Engineer: The target is a glutaredoxin domain-containing protein: MNKTPIVFSMEGCPHCDNLKKQLKERKIDFIEKDVDKKENEVLYESFSKKVDSTYLPAVLIGKKAFIAEKSYKTIDQAVDIIESYLQELSHRENR

The starting nanobody, numbered sequentially along its chain, is: QVQLQESGGGLVQAGGSLRLSCAASGNVGIIYDMGWYRQAPGKEREFVAAIKYRGRTNYADSVKGRFTISRDNAKNTVYLQMNSLKPEDTAVYYCASITRSYWGQGTQVTVSS

Here is the predicted structure of the unmutated complex.
Amino acid sequence: MNKTPIVFSMEGCPHCDNLKKQLKERKIDFIEKDVDKKENEVLYESFSKKVDSTYLPAVLIGKKAFIAEKSYKTIDQAVDIIESYLQELSHRENR
Amino acid sequence: QVQLQESGGGLVQAGGSLRLSCAASGNVGIIYDMGWYRQAPGKEREFVAAIKYRGRTNYADSVKGRFTISRDNAKNTVYLQMNSLKPEDTAVYYCASITRSYWGQGTQVTVSS
């Protein structure tokens, strides 16, 4: 299972910028997918239909999604639950 | 889940203007794609205008030059400025995401001759 977070974002999204900034501050590597770029269109359309949301920012880790307004209500909360989930995955592998 | 709330409809004379708003729920998220559709009595729902996150817009031919879609990403709000209104613009106007997973309740626009 790929554990590297995928961050769906766009230009001019202050909360997307804040999420990316806070992930970097916590030394959490991630792959950014700008939803406006053609190369990401199919992936984001499929993802957004599966989770029934086009809210940004959104984060995908393996099969687990973290969706603005569904999974979290603040960016501080988002980063906390993402970090906790990554630590949980790390414990499963190191047992 | 996502909730969309249209406002700004009403009764206006032909040639007049109205500004519709569509507020999406949320404190932290924004909706990437938003659009407006309309349905007149006895007719199918039709596309009016759409706007992407970077401000790229599409319009139905029947409204080009008269309607302008815009968005305020910080407020999760999309606007439809309707100018030079005609009786044939009379309809319920719906805000929707481009994925069409969710729709607003609709707001009535009535243009009298």

Analyst: Every structure and binding outcome here is computed, and none is measured.

Engineer: The first candidate changes the binder's glycine 29 to valine, in CDR1, where the starting design has no reliable pose to show contacts. How well does it bind?

Analyst: Probably less well than before. The pose remains uncertain, so contacts cannot explain the drop. The starting design stays as the parent sequence, the best so far.

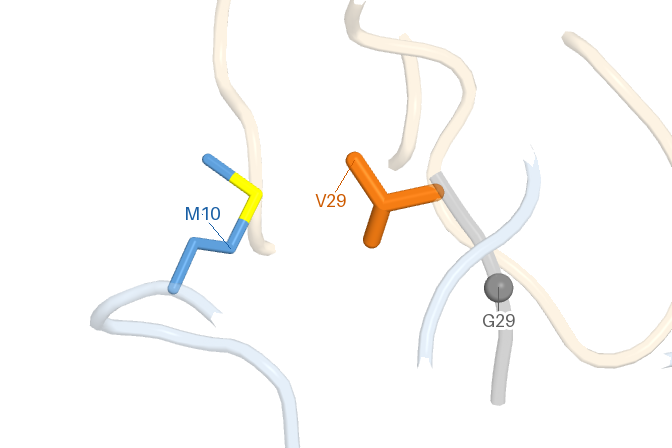
Glycine 29 to valine near the target's Met10, with the old binder overlaid on the new pose: old side chain gray, new orange, target blue. Here and below, any dashes link polar atoms that lie close in one sampled model; some don't hold up in repeat predictions, and the text doesn't count them.

Engineer: Also in CDR1, with no known contacts, is aspartate 33. True or false: changing aspartate 33 to isoleucine would boost affinity.

Analyst: True, predicted affinity rises sharply. A credible pose appears, with Ile33 resting against the target's Thr54 and hydrogen bonding to it through its own backbone. Replacing a charge with a compact, nonpolar side chain may make this spot easier to bury. The swap is kept.

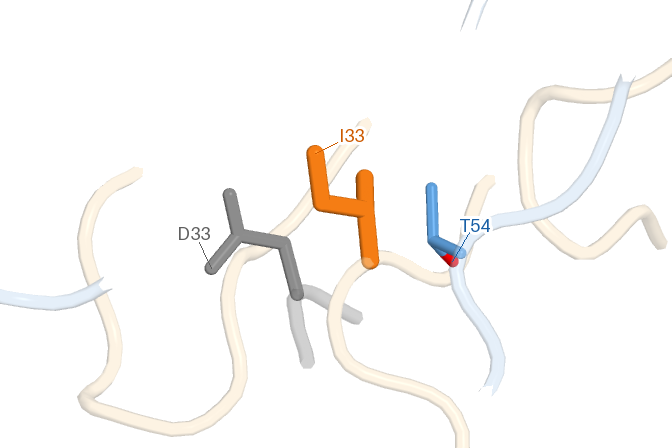
Aspartate 33 to isoleucine beside the target's Thr54.

Engineer: The binder's Tyr32 lies against the target's Met10, Val35, Asp36, Tyr44, Thr54 and Leu56, with hydrogen bonds to Val35, Asp36 and Thr54. Is tyrosine 32 to lysine harmful or helpful?

Analyst: Very harmful in the prediction, and no dependable pose survives. Lysine presumably cannot replace a ring that fills a largely hydrophobic site and places a hydroxyl among polar partners. Tyr32 stays.

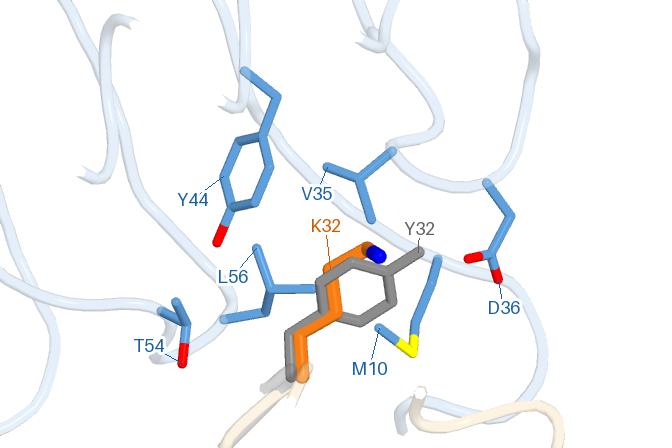
Tyrosine 32 to lysine among the target's Met10, Val35, Asp36, Tyr44, Thr54 and Leu56.

Engineer: Next along CDR1, Ile31 leans on the target's Tyr55. Does isoleucine 31 to valine reduce binding?

Analyst: No, predicted binding holds. Valine still reaches that tyrosine, so the extra methyl group seems dispensable. With no gain, the parent sequence stands.

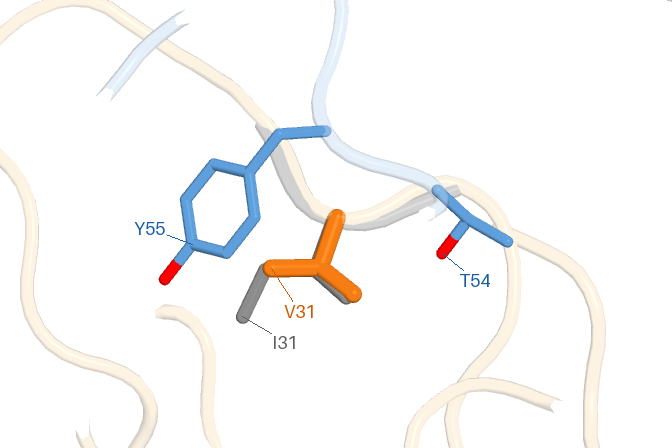
Isoleucine 31 to valine near the target's Thr54 and Tyr55.

Engineer: The binder's Gly29 now makes a backbone hydrogen bond to the target's Glu69. Characterise the effect of glycine 29 to phenylalanine.

Analyst: Favourable: modelled binding improves greatly. Phe29 keeps that bond and nestles among the target's His15, Pro57, Ala68, Glu69, Tyr72, Lys73 and Thr74. The binder's Asn27 and Val28 give up some contacts, but filling a pocket that glycine leaves empty probably outweighs this. Phe29 joins Ile33 in the parent sequence.

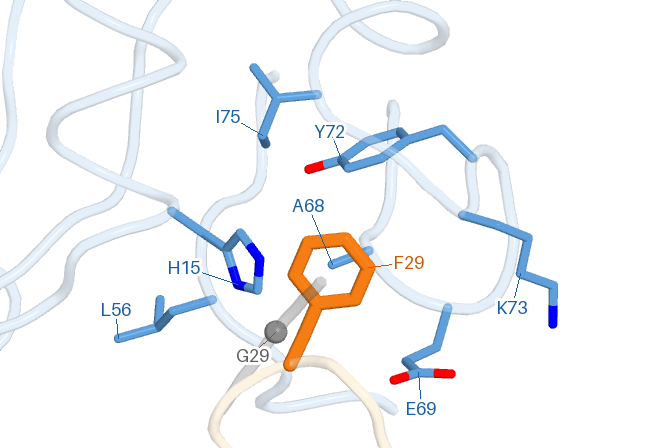
Glycine 29 to phenylalanine among the target's His15, Leu56, Ala68, Glu69, Tyr72, Lys73 and Ile75.

Engineer: With that ring in the pocket, how well does the binder bind after phenylalanine 29 to histidine?

Analyst: Probably far less well. Histidine touches the target's His15, Leu56 and Ala68 and hydrogen bonds to Glu69, but loses Pro57 and Tyr72 through Thr74. The binder's Val28 also loses its backbone bond to that glutamate. A smaller, polar ring apparently fills the pocket poorly, so Phe29 stays.

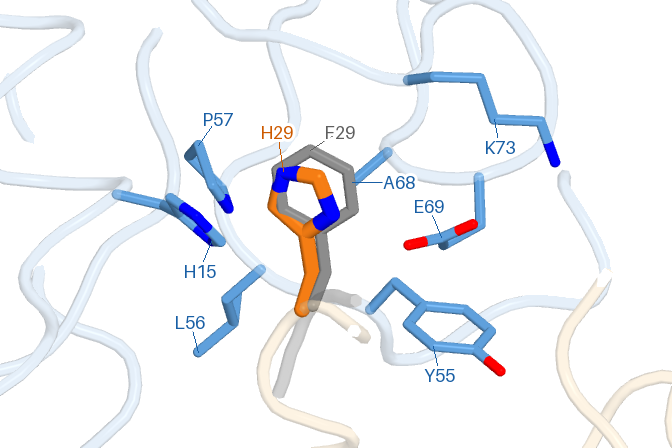
Phenylalanine 29 to histidine near the target's His15, Tyr55, Leu56, Pro57, Ala68, Glu69 and Lys73.

Engineer: Ile30 in CDR1 covers the target's Met10 and Cys13 and pairs backbones with its Leu56. True or false: isoleucine 30 to leucine would boost affinity.

Analyst: False; computed affinity stays level. Leucine keeps those contacts and adds packing against the target's Leu56, while the binder's Tyr102 meets the target's Lys70. Either hydrophobic shape seems to serve, and Ile30 is retained.

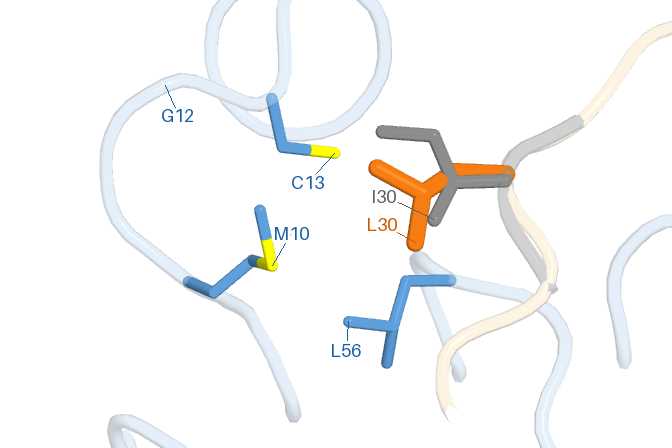
Isoleucine 30 to leucine near the target's Met10, Gly12, Cys13 and Leu56.

Engineer: In CDR2, the binder's Arg56 forms a salt bridge with the target's Glu41. Is arginine 56 to alanine harmful or helpful?

Analyst: Neither; it is predicted to be roughly neutral. Alanine makes no lasting contact, which suggests the bridge adds little, as is common when water competes for the charges. The parent sequence is unchanged.

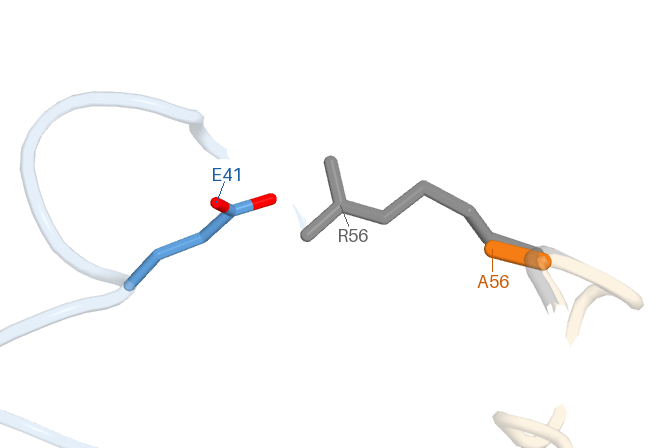
Arginine 56 to alanine opposite the target's Glu41.

Engineer: Back to the binder's Ile31, against the target's Tyr55. Does isoleucine 31 to leucine reduce binding?

Analyst: Yes, the prediction is that it does. Leucine still touches the same tyrosine, so the contacts don't explain the loss. The swap is dropped.

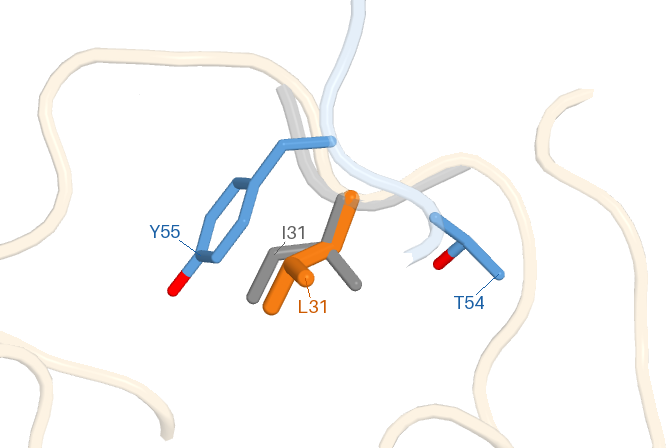
Isoleucine 31 to leucine near the target's Thr54 and Tyr55.

Engineer: At that same contact with the target's Tyr55, characterise the effect of isoleucine 31 to asparagine.

Analyst: Neutral: expected binding is essentially unaltered. Asn31 keeps the contact and hydrogen bonds to the target's Thr54, and the binder's Phe29 gains contact with the target's Leu56. The position evidently need not be hydrophobic, but Ile31 stays.

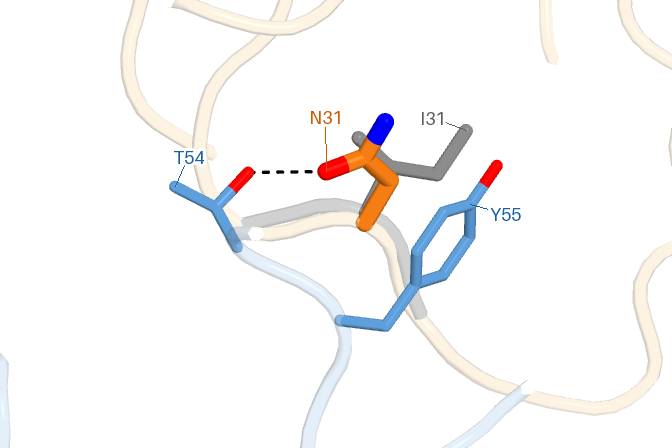
Isoleucine 31 to asparagine near the target's Thr54 and Tyr55.

Engineer: The binder's Ile33 has its packing and backbone bond with the target's Thr54. After isoleucine 33 to histidine, how well does it bind?

Analyst: Probably much less well, and the pose becomes unreliable again. With aspartate also giving no clear pose, I infer that this spot prefers a nonpolar side chain. Ile33 remains.

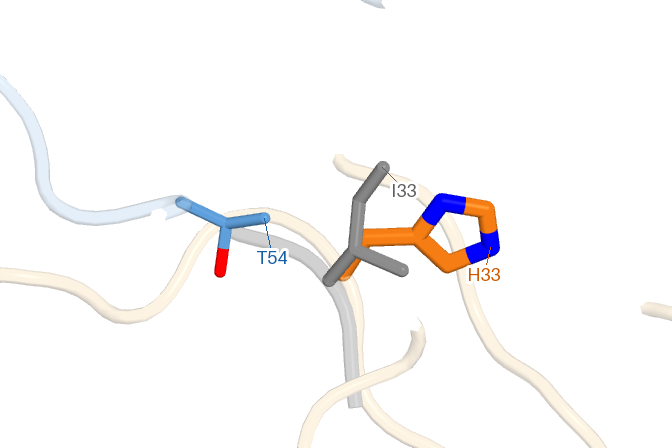
Isoleucine 33 to histidine beside the target's Thr54.

Engineer: Arg54 in the binder's CDR2 touches the target's Glu11 and Asp36, bonding to the backbone of the first and forming a salt bridge with the second. True or false: arginine 54 to leucine would boost affinity.

Analyst: False; modelled affinity stays level. Leucine simply rests on the target's Asp36. The binder's Arg56 gains a bond to that residue's backbone, perhaps compensating, while its Arg100 loses one to the target's Asp52. Arg54 is kept, though its charge looks optional.

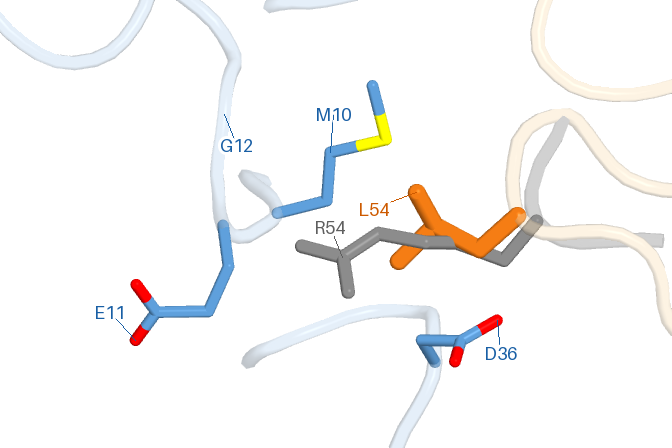
Arginine 54 to leucine near the target's Met10, Glu11, Gly12 and Asp36.

Engineer: In CDR3, Ile98 only grazes the target's Asp52 and Thr54. Is isoleucine 98 to threonine harmful or helpful?

Analyst: Helpful, by the prediction. Thr98 sits against the target's Asp52 and hydrogen bonds to it. The binder's Thr99 gains a backbone bond to that aspartate, and its Arg100 settles against it while bonding to the backbone of the target's Lys50. A small hydroxyl side chain probably suits the carboxylate better and lets the loop draw close. Thr98 enters the parent sequence.

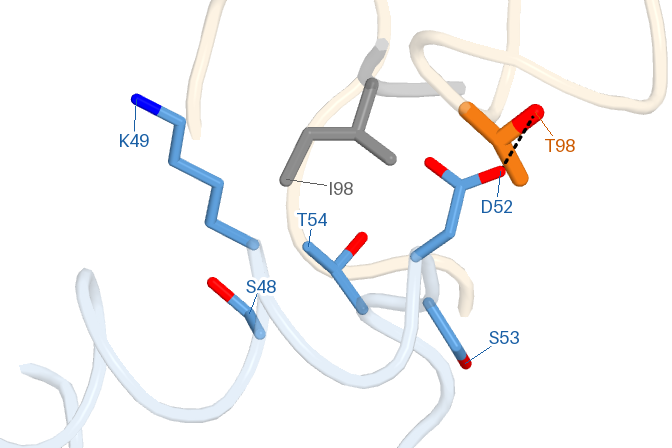
Isoleucine 98 to threonine near the target's Ser48, Lys49, Asp52, Ser53 and Thr54.

Engineer: In this parent sequence, Phe29 holds its pocket and also reaches the target's Ile75. Does phenylalanine 29 to histidine reduce binding here?

Analyst: Yes, predicted binding falls steeply. Histidine retains only the target's His15, Ala68 and Glu69, hydrogen bonding to the last. The binder's Val2 picks up that glutamate, but CDR3 loses bonds to the target's Asp52 and Lys50. A poorly filled pocket may unsettle the wider interface, and the swap is dropped.

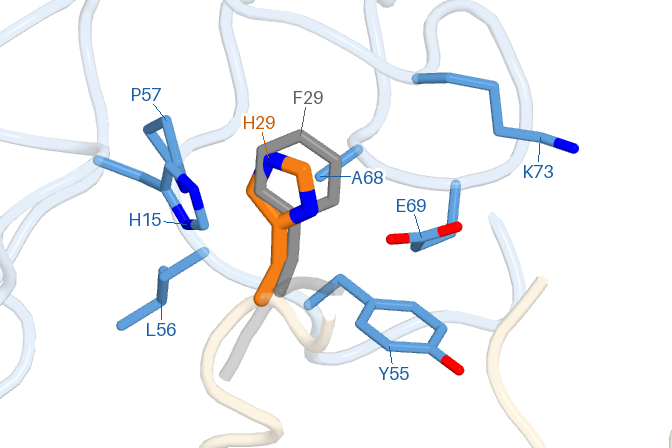
Phenylalanine 29 to histidine in the Thr98 binder, near the target's His15, Tyr55, Leu56, Pro57, Ala68, Glu69 and Lys73.

Engineer: From the same Phe29 contacts, characterise the effect of phenylalanine 29 to isoleucine.

Analyst: Unfavourable: computed binding suffers badly. Isoleucine touches just the target's Tyr55, Ala68 and Glu69. Some new contacts form elsewhere, but the binder's Val28, Tyr32 and Thr99 each lose a hydrogen bond. Hydrophobicity alone seems insufficient without the ring's reach and flat shape. Phe29 stays.

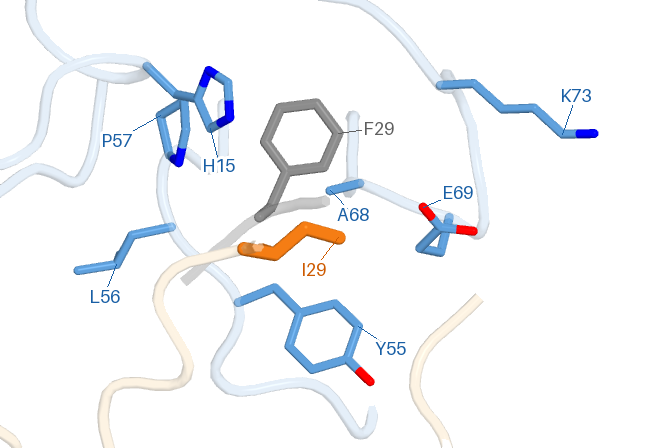
Phenylalanine 29 to isoleucine near the target's His15, Tyr55, Leu56, Pro57, Ala68, Glu69 and Lys73.

Engineer: The binder's Arg54 still bridges to the target's Asp36 and bonds to its Glu11 backbone. After arginine 54 to asparagine, how well does it bind?

Analyst: Probably about as well as before. Asparagine touches and hydrogen bonds to the target's Asp36, again suggesting that no charge is needed. The parent sequence stands.

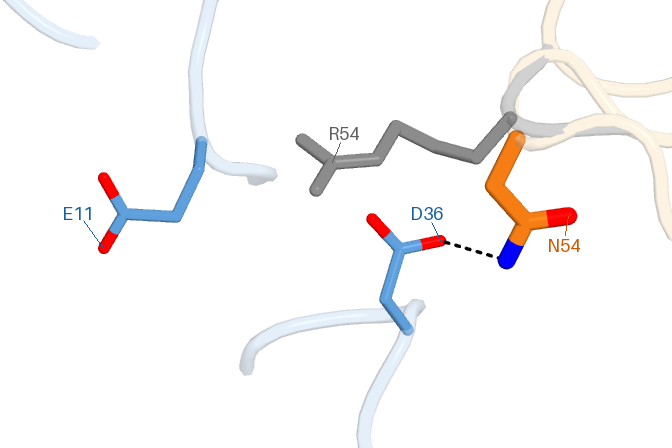
Arginine 54 to asparagine near the target's Glu11 and Asp36.

Engineer: Which design comes out best overall?

Analyst: The one carrying aspartate 33 to isoleucine, glycine 29 to phenylalanine and isoleucine 98 to threonine. It has a confidently modelled interface and far better predicted binding than the start: QVQLQESGGGLVQAGGSLRLSCAASGNVFIIYIMGWYRQAPGKEREFVAAIKYRGRTNYADSVKGRFTISRDNAKNTVYLQMNSLKPEDTAVYYCASTTRSYWGQGTQVTVSS

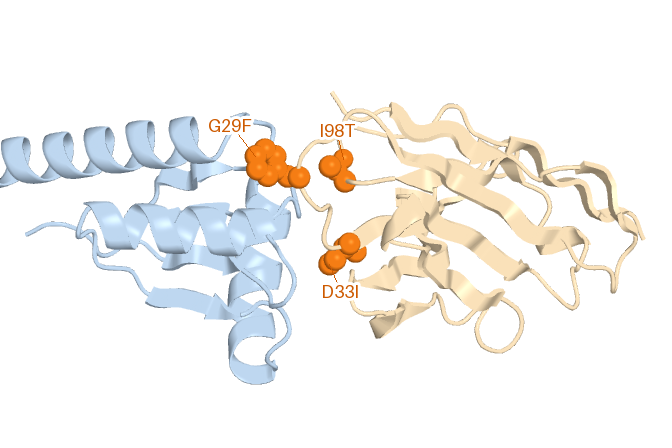
The whole final complex, target pale blue and binder pale orange, with side chains that differ from the start as orange spheres.

Engineer: What does this target want from a binder?

Analyst: The predictions favour an interface centred on CDR1. The binder's position 29 wants a large, nonpolar ring like phenylalanine in the pocket around the target's His15, Pro57 and Tyr72. Its Tyr32 supplies packing and hydrogen bonds around the target's Met10, Val35 and Asp36. Binder positions 30 and 33 suit aliphatic side chains, with backbones bonding to the target's Leu56 and Thr54 respectively. In CDR3, a small hydrogen-bond donor at 98 helps the loop gather around the target's Asp52.

The CDR2 salt bridges each look dispensable, and binder position 31 accepts isoleucine, valine or asparagine. On the binder, the predictions argue against histidine or isoleucine at 29, leucine at 31, lysine at 32, and aspartate or histidine at 33.